Researcher: The target is a bacterial DUF721 domain-containing protein: MIINGDNLIIFLIYRGFASRTEILSTKKTKKPKALSHSITRLLRSLGIEEKVKEHQAINEWSRIVGENVSKVTKAQNVVNGILFVKVKNSSWRNELIYMRQEILIKIDKTVGRGIIKEVRFI

The starting nanobody, numbered sequentially along its chain, is: QVQLQESGGGLVQAGSSLRLACAATGSIGIIISMGWYRQAPGKQRGMVAIIKLFGTTKYADSVKGRFTISRDNAKNTVYLQMNSLKPEDTATYYCHAKVLGLDEDGAPSGSYWGQGTQVTVSS

Folding the sequences together gives this model.
Amino acid sequence: MIINGDNLIIFLIYRGFASRTEILSTKKTKKPKALSHSITRLLRSLGIEEKVKEHQAINEWSRIVGENVSKVTKAQNVVNGILFVKVKNSSWRNELIYMRQEILIKIDKTVGRGIIKEVRFI
Amino acid sequence: QVQLQESGGGLVQAGSSLRLACAATGSIGIIISMGWYRQAPGKQRGMVAIIKLFGTTKYADSVKGRFTISRDNAKNTVYLQMNSLKPEDTATYYCHAKVLGLDEDGAPSGSYWGQGTQVTVSS
Repeated sequence: MIINGDNLIIFLIYRGFASRTEILSTKKTKKPKALSHSITRLLRSLGIEEKVKEHQAINEWSRIVGENVSKVTKAQNVVNGILFVKVKNSSWRNELIYMRQEILIKIDKTVGRGIIKEVRFI
Repeated sequence: QVQLQESGGGLVQAGSSLRLACAATGSIGIIISMGWYRQAPGKQRGMVAIIKLFGTTKYADSVKGRFTISRDNAKNTVYLQMNSLKPEDTATYYCHAKVLGLDEDGAPSGSYWGQGTQVTVSS
């Protein structure tokens, strides 16, 4: 499931984290940055923003590494900032280890810095 | 089963430019790095420029700022733009590709070399 800004707002309303009236009120002002800052602080305090971005790293794996690498890999899960990636064979695992830093840079560009701390190939 | 064909070599005067191309053909797995090495008579073959799977490039110190490697993924072709050529750049230039297959079923994997193309820079 792809999450964008509108879906996240709806999710927060269903979870009771922000009222529809509060969101609509700030949308009608000239301060959309204030609404964005308030929502960002709420997500950060609940850890939801990090979990959404971790899930994005899994969902966007094929775009991050490209079609060819995605044929021989599968992003499985994230635990404590470590993205676990299953690799089809040992030859590819050995080469991807040498490319780990390049892959991390690409992940950071997609989901933001500090979300994925390490990629582990299994 | 992977063939590398170099082109673009020749004789030029110092200060001139050349562009080398290397096309990969045949039963191709995934090219994880591709680039250029050169060998002058009496010297060992040395790395000139490589481009890796994710686009990172590496250059020999002697060519930094003068040579640029690039890649056209649609054509499985890598290019070496050589500017401000010097007599010291005179060598046979070899294309190299490192290839991995997709799985255990025999797609080609390994290290492949082209036949070489001569670059001669006269003073």

Modeller: Every structure and outcome here comes from computation, with no measured affinity behind it.

Researcher: What happens with I to L at position 32? This CDR1 isoleucine rests against the target's W92, E95 and M99.

Modeller: The mutant ranks far worse, and no reliable binding pose emerges. Leucine is the same size but branches farther from the backbone, so shape probably matters here as well as hydrophobicity. The starting design remains the baseline.

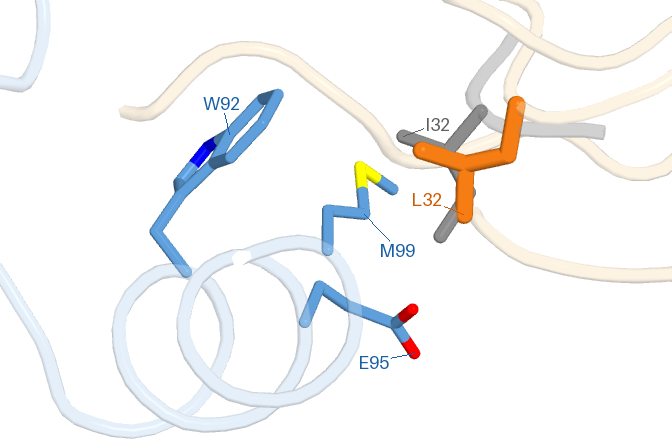
I to L at position 32 beside target W92, E95 and M99, with the old side chain gray, the new one orange and target residues blue. The close-ups each come from a single predicted structure, whose polar contacts are dashed; some don't hold up in repeat predictions, and the text doesn't count them.

Researcher: In CDR3, L100 lies against target S91, W92 and E95. What about L to Q at position 100?

Modeller: It is expected to be a weaker binder, so leucine stays. Glutamine hydrogen-bonds to S91 and still touches W92 and E95, while the binder's F54 loses target V69. The new bond may not repay the loss of nonpolar surface.

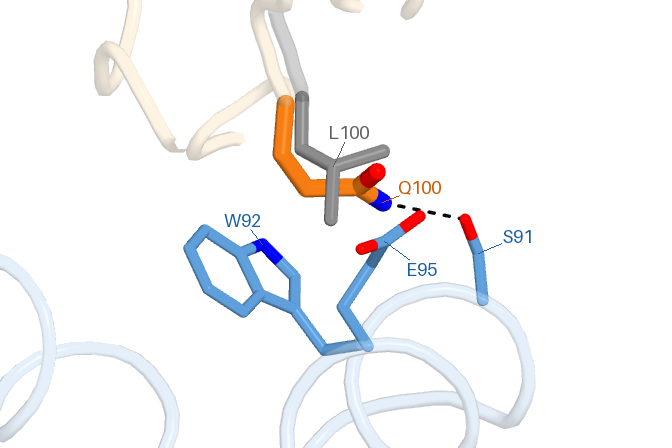
L to Q at position 100, with target S91, W92 and E95.

Researcher: And L to I at position 53, where the CDR2 leucine meets target V69 and M99?

Modeller: That ranks about the same, and the baseline holds. Isoleucine keeps M99 but leaves V69. The binder's I32 loses M99, and its K52 gains a salt bridge to target E102. These changes may roughly cancel.

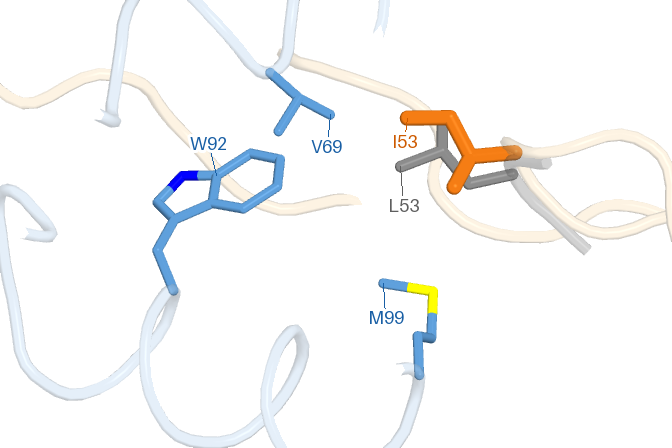
L to I at position 53, with target V69, W92 and M99.

Researcher: Consider F to L at position 54, K to R at 98 and L to K at 100. F54 covers target V65, V69, M99, E102, I103 and K106. K98 forms a salt bridge with target E95, and L100 contacts S91, W92 and E95.

Modeller: This mutant is expected to be a stronger binder and becomes the baseline with all three mutations. L54 gives up V69, keeps the rest and adds a backbone hydrogen bond to K106. R98 preserves the salt bridge. K100 keeps leucine's neighbours and hydrogen-bonds to S91, plausibly because lysine combines a long hydrocarbon stem with a polar tip. This comparison cannot divide the credit.

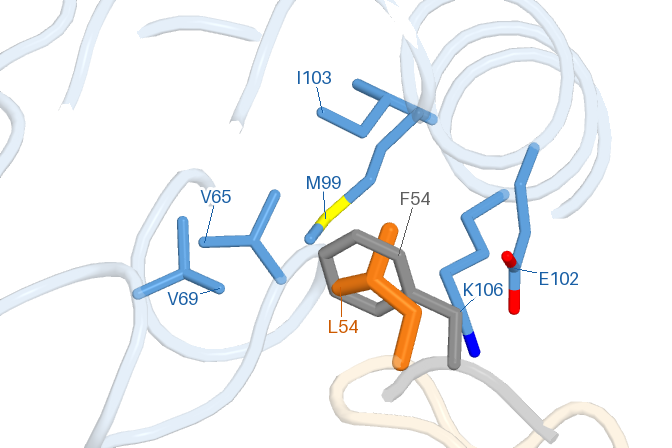
F to L at position 54, with target V65, V69, M99, E102, I103 and K106.

Researcher: I30 in CDR1 touches target N68 and W92. How does I to M at position 30 fare?

Modeller: It ranks worse and is dropped. Methionine touches the same residues, but the binder's CDR3 contacts change. G101 loses its backbone hydrogen bond to target W92, and D103 its salt bridge to target K88. Instead, L102 meets W92, D103 hydrogen-bonds to target N89, and E104 pairs with K88. Perhaps the stiffer isoleucine better supports the arrangement around W92.

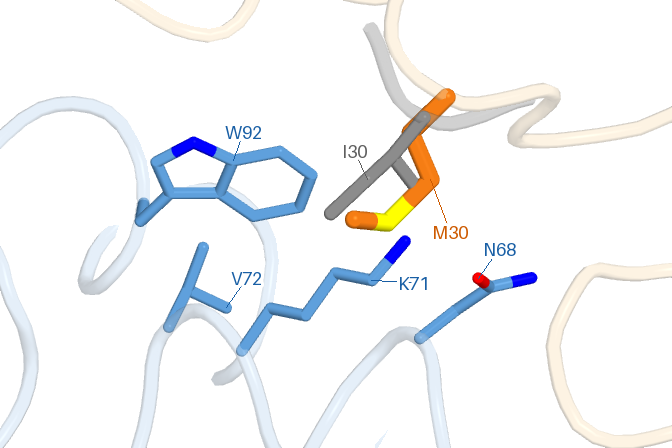
I to M at position 30, with target N68, K71, V72 and W92.

Researcher: What about I to L at position 30, L to W at 53 and L to D at 102? The old side chains touch target N68 and W92, V69 and M99, and K71, respectively.

Modeller: The combination ranks far worse, leaving the baseline as it is. L30 keeps its neighbours, W53 spreads to target V65 and I103 and hydrogen-bonds to V65's backbone, and D102 only grazes K88. The pose moves, separating the binder's I32 from W92 and its L54 from M99 and the K106 hydrogen bond, although K52 and E104 gain contacts. Tryptophan's bulk could be responsible, but it is not isolated.

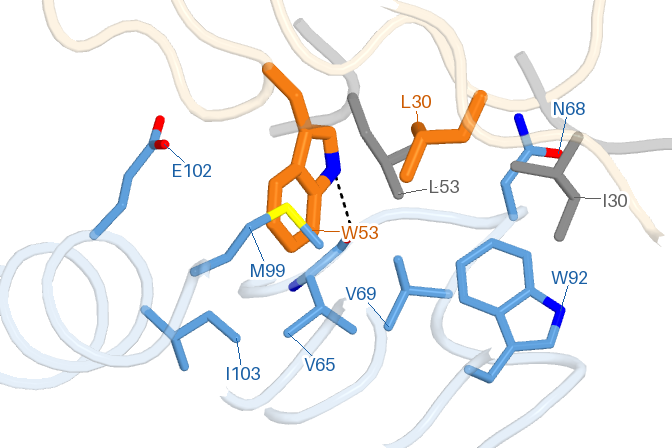
L to W at position 53 and I to L at 30, with target V65, N68, V69, W92, M99, E102 and I103.

Researcher: Take I to M at position 30, L to P at 54 and R to F at 98. I30 meets target N68 and W92, L54 lies among V65, M99, E102, I103 and K106, and R98 pairs with E95.

Modeller: A much weaker binder is expected, with no dependable pose, and nothing carries forward. Proline restricts the backbone, phenylalanine cannot form a salt bridge, and methionine is already unfavorable alone. Any of them may contribute.

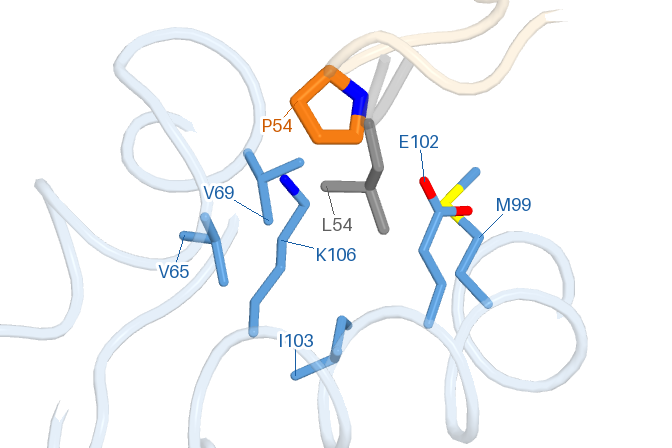
L to P at position 54, laid onto the baseline's pose, with target V65, V69, M99, E102, I103 and K106.

Researcher: And L to G at position 53, the residue against target V69 and M99?

Modeller: It ranks far worse, and the prediction settles on no trustworthy pose. Glycine removes the side chain and loosens the backbone, probably leaving this hydrophobic patch uncovered. Leucine stays.

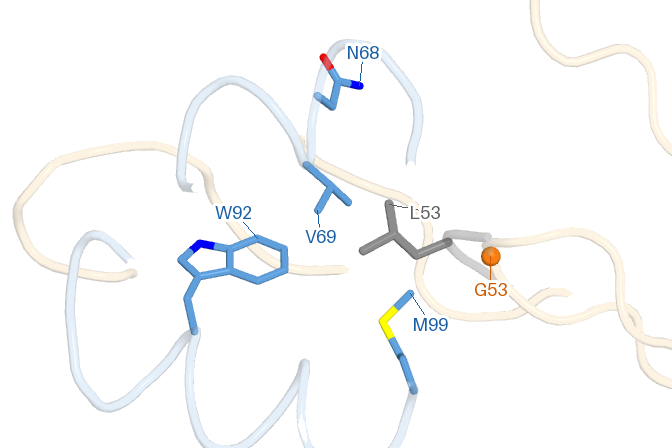
L to G at position 53, with target N68, V69, W92 and M99.

Researcher: How about L to V at position 54, K to R at 100 and D to E at 103? L54 spans the target from V65 and M99 to K106, K100 contacts S91, W92 and E95, and D103 pairs with K88.

Modeller: Conservative as they look, together they rank far worse and are discarded. V54 keeps the K106 hydrogen bond but loses V65 and M99. R100 still bonds to S91 and touches W92, but leaves E95. The new glutamate has no stable partner. The binder's K52 gains a salt bridge to target E102, which apparently cannot offset these losses.

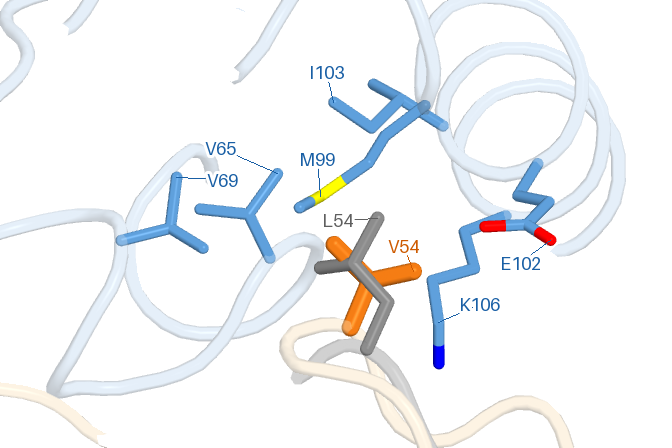
L to V at position 54, with target V65, V69, M99, E102, I103 and K106.

Researcher: Suppose we take L to I at position 54, D to Y at 103 and E to L at 104. L54 has those same neighbours, D103 has its salt bridge to target K88, and E104 just brushes target N89.

Modeller: That is expected to be a far weaker binder, so the baseline stands. I54 loses target M99, tyrosine lies against K88 without a charge to pair with it, and L104 makes no lasting contact. The binder's K52 again pairs with target E102. Both valine and isoleucine miss M99, suggesting that early branching fits poorly at 54, though neither appears alone.

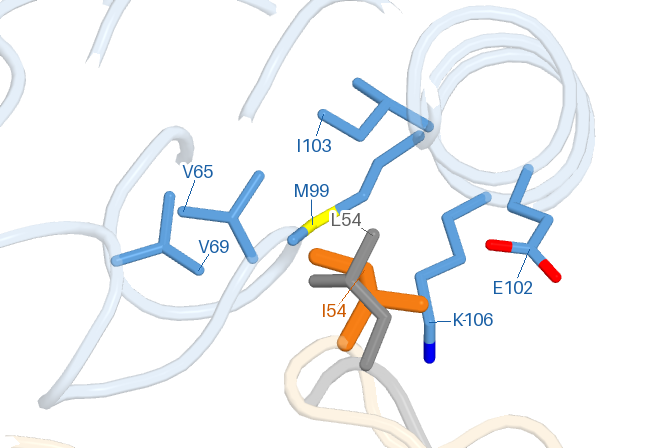
L to I at position 54, with target V65, V69, M99, E102, I103 and K106.

Researcher: What does L to F at position 54 do by itself? The leucine touches target V65, M99, E102, I103 and K106, with a backbone hydrogen bond to K106.

Modeller: The reversion ranks worse, so L54 is retained. The ring regains target V69, but the K106 hydrogen bond disappears, as does the salt bridge from the binder's D103 to K88. This isolates leucine's advantage over phenylalanine in this background, perhaps because the smaller side chain lets the binder seat better.

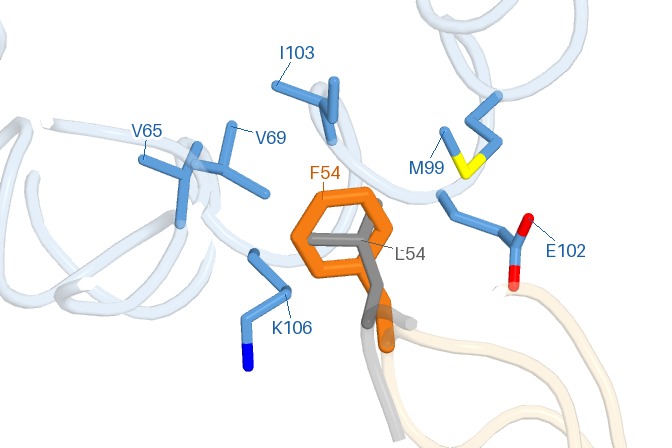
L to F at position 54, with target V65, V69, M99, E102, I103 and K106.

Researcher: And D to P at position 103, the CDR3 aspartate paired with target K88?

Modeller: It ranks far worse and is set aside. Proline lies against target V72 and W92 instead, and the binder's L54 no longer packs against target K106. The likely cost is the lost charge pair, a constrained loop, or both.

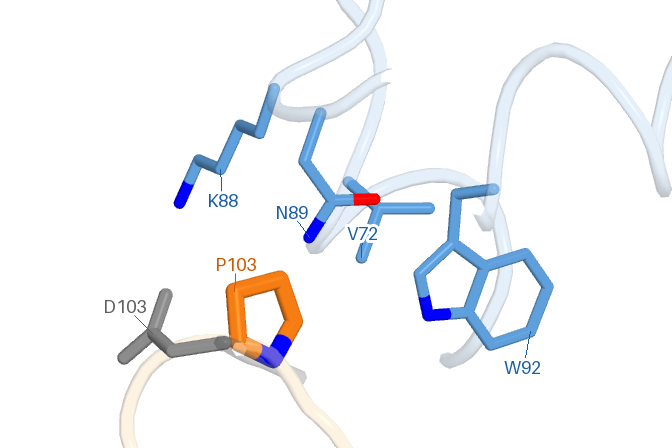
D to P at position 103, with target V72, K88, N89 and W92.

Researcher: Consider L to F at position 54, G to S at 101 and L to K at 102. L54 and G101 make backbone hydrogen bonds to target K106 and W92, respectively, and L102 rests on target K71.

Modeller: A weaker binder is expected, and the baseline is unchanged. F54 reaches V69 but loses the K106 bond, S101 has no persistent contact, and K102 only skims target N68. In the shifted pose, the binder's I32 leaves E95, L53 leaves V69 and D103 loses its salt bridge, while S109 hydrogen-bonds to E95. Lysine may be repelled by K71, but F54 is unfavorable even alone.

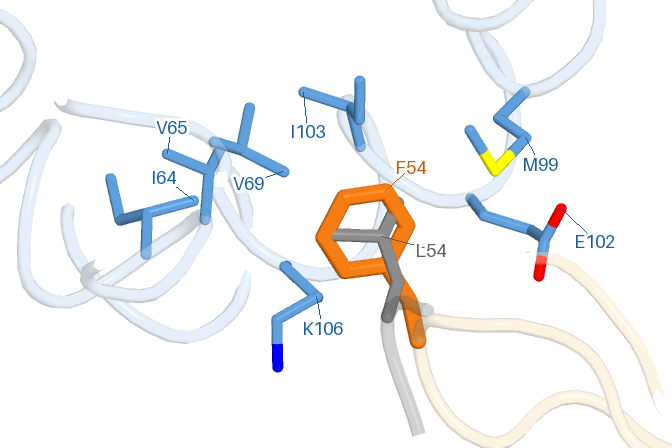
L to F at position 54, with target I64, V65, V69, M99, E102, I103 and K106.

Researcher: What about L to V at position 53, against target V69 and M99?

Modeller: This mutant ranks better, and V53 enters the baseline. Valine touches the same residues, so the contacts do not explain the gain. A compact hydrophobic side chain may fit most comfortably. Branching alone seems insufficient, since isoleucine merely matches leucine in the starting design.

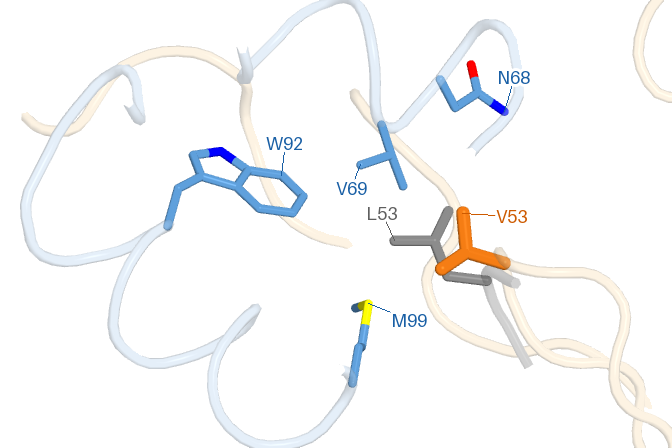
L to V at position 53, with target N68, V69, W92 and M99.

Researcher: How do T to S at position 56, D to E at 105 and P to T at 108 fare? T56 in CDR2 hydrogen-bonds to target E102, while the two CDR3 residues have no regular contact.

Modeller: The ranking is essentially unchanged, and none is adopted. Serine keeps a hydroxyl bond to E102 and adds one through its backbone. E105 and T108 still have no steady partner, which may explain their tolerance.

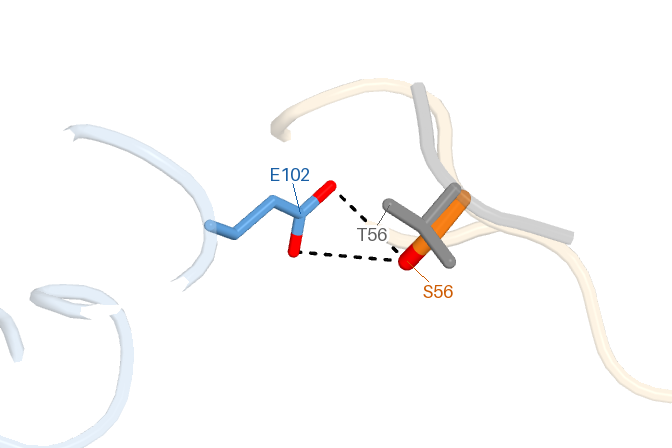
T to S at position 56, with target E102.

Researcher: And T to S at position 56 with D to E at 105 and G to S at 106? Of the old residues, only T56 holds the target, at E102.

Modeller: It is expected to bind about as well as the baseline, which stays. S56 makes the same bonds, and neither E105 nor S106 engages the target steadily. Threonine's methyl group seems dispensable.

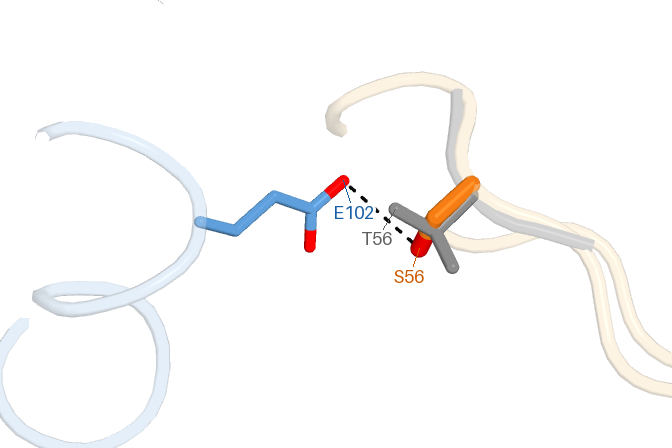
T to S at position 56, beside target E102.

Researcher: Take T to A at position 56, L to R at 102 and D to F at 103. These residues contact target E102, K71 and K88, respectively.

Modeller: The mutant ranks far worse and is not kept. A56 still touches E102 but hydrogen-bonds only through its backbone. R102 merely brushes target K71, V72, N89 and W92, and F103 grazes K88, though the binder's L54 gains V69. Adding positive charge and removing negative charge near the target's lysines is plausibly costly, as may be losing the hydroxyl.

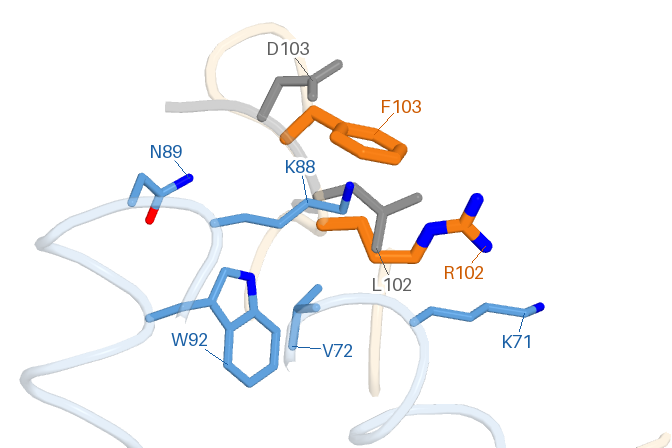
L to R at position 102 and D to F at 103, with target K71, V72, K88, N89 and W92.

Researcher: What about E to D at position 104, D to E at 105 and G to S at 106? E104 lies against target N89, and the others have no consistent partner.

Modeller: It ranks level with the baseline, which is retained. D104 lets go of N89, E105 takes over that contact, and S106 remains unengaged. The loop keeps its charge and seems able to trade one acidic side chain for its neighbour.

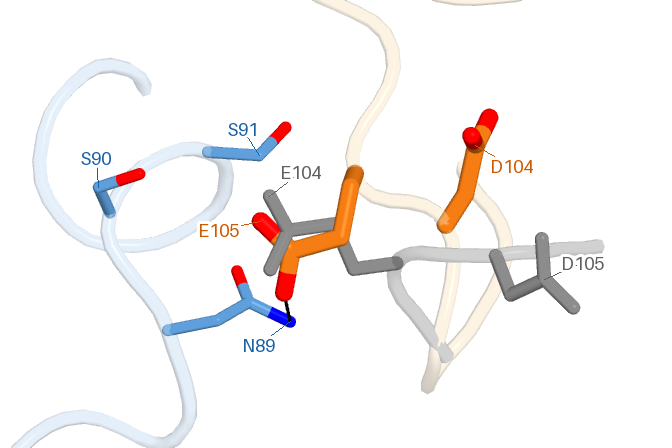
D to E at position 105 and E to D at 104, with the old binder laid onto the new pose beside target N89, S90 and S91.

Researcher: Which design is best overall?

Modeller: The one carrying V53, L54, R98 and K100 ranks far better than the start and has a confidently predicted interface: QVQLQESGGGLVQAGSSLRLACAATGSIGIIISMGWYRQAPGKQRGMVAIIKVLGTTKYADSVKGRFTISRDNAKNTVYLQMNSLKPEDTATYYCHARVKGLDEDGAPSGSYWGQGTQVTVSS

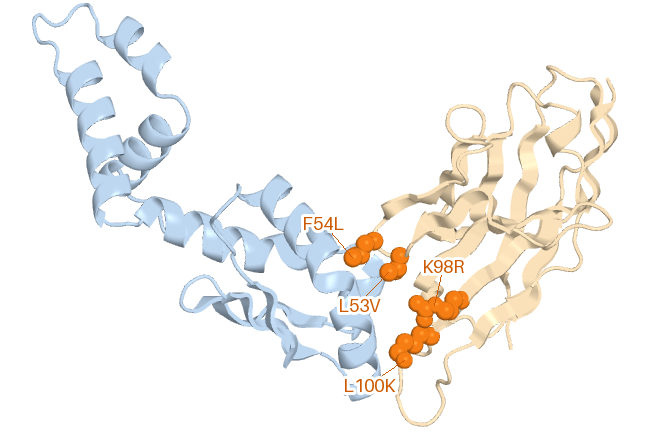
The final complex, with the target pale blue, the binder pale orange and side chains that differ from the start as orange spheres.

Researcher: What does this target want from a binder?

Modeller: The predictions favor well-fitted aliphatic side chains on its helices. That means isoleucine at binder positions 30 and 32 around target W92, valine at 53 against V69 and M99, and leucine at 54 against V65, M99 and I103, with a backbone hydrogen bond to K106.

Around that core, they favor a small hydroxyl residue at 56 for target E102, a positive residue at 98 for E95, and lysine at 100 along S91, W92 and E95. The best design also keeps G101 bonded to W92, L102 against K71 and D103 paired with K88. Much of the support for these outer positions comes from combined mutations, so individual contributions are uncertain. Binder positions 104 to 106 and 108 appear tolerant of mild changes.

The predictions argue against methionine at 30, leucine at 32, glutamine at 100, glycine at 53, phenylalanine at 54 and proline at 103. Less directly, they discourage great bulk at 53, proline or early branching at 54, charge at 102 and any replacement of D103 seen here. They favor fit over additional contacts, and even a swap between similar hydrophobic residues can matter greatly.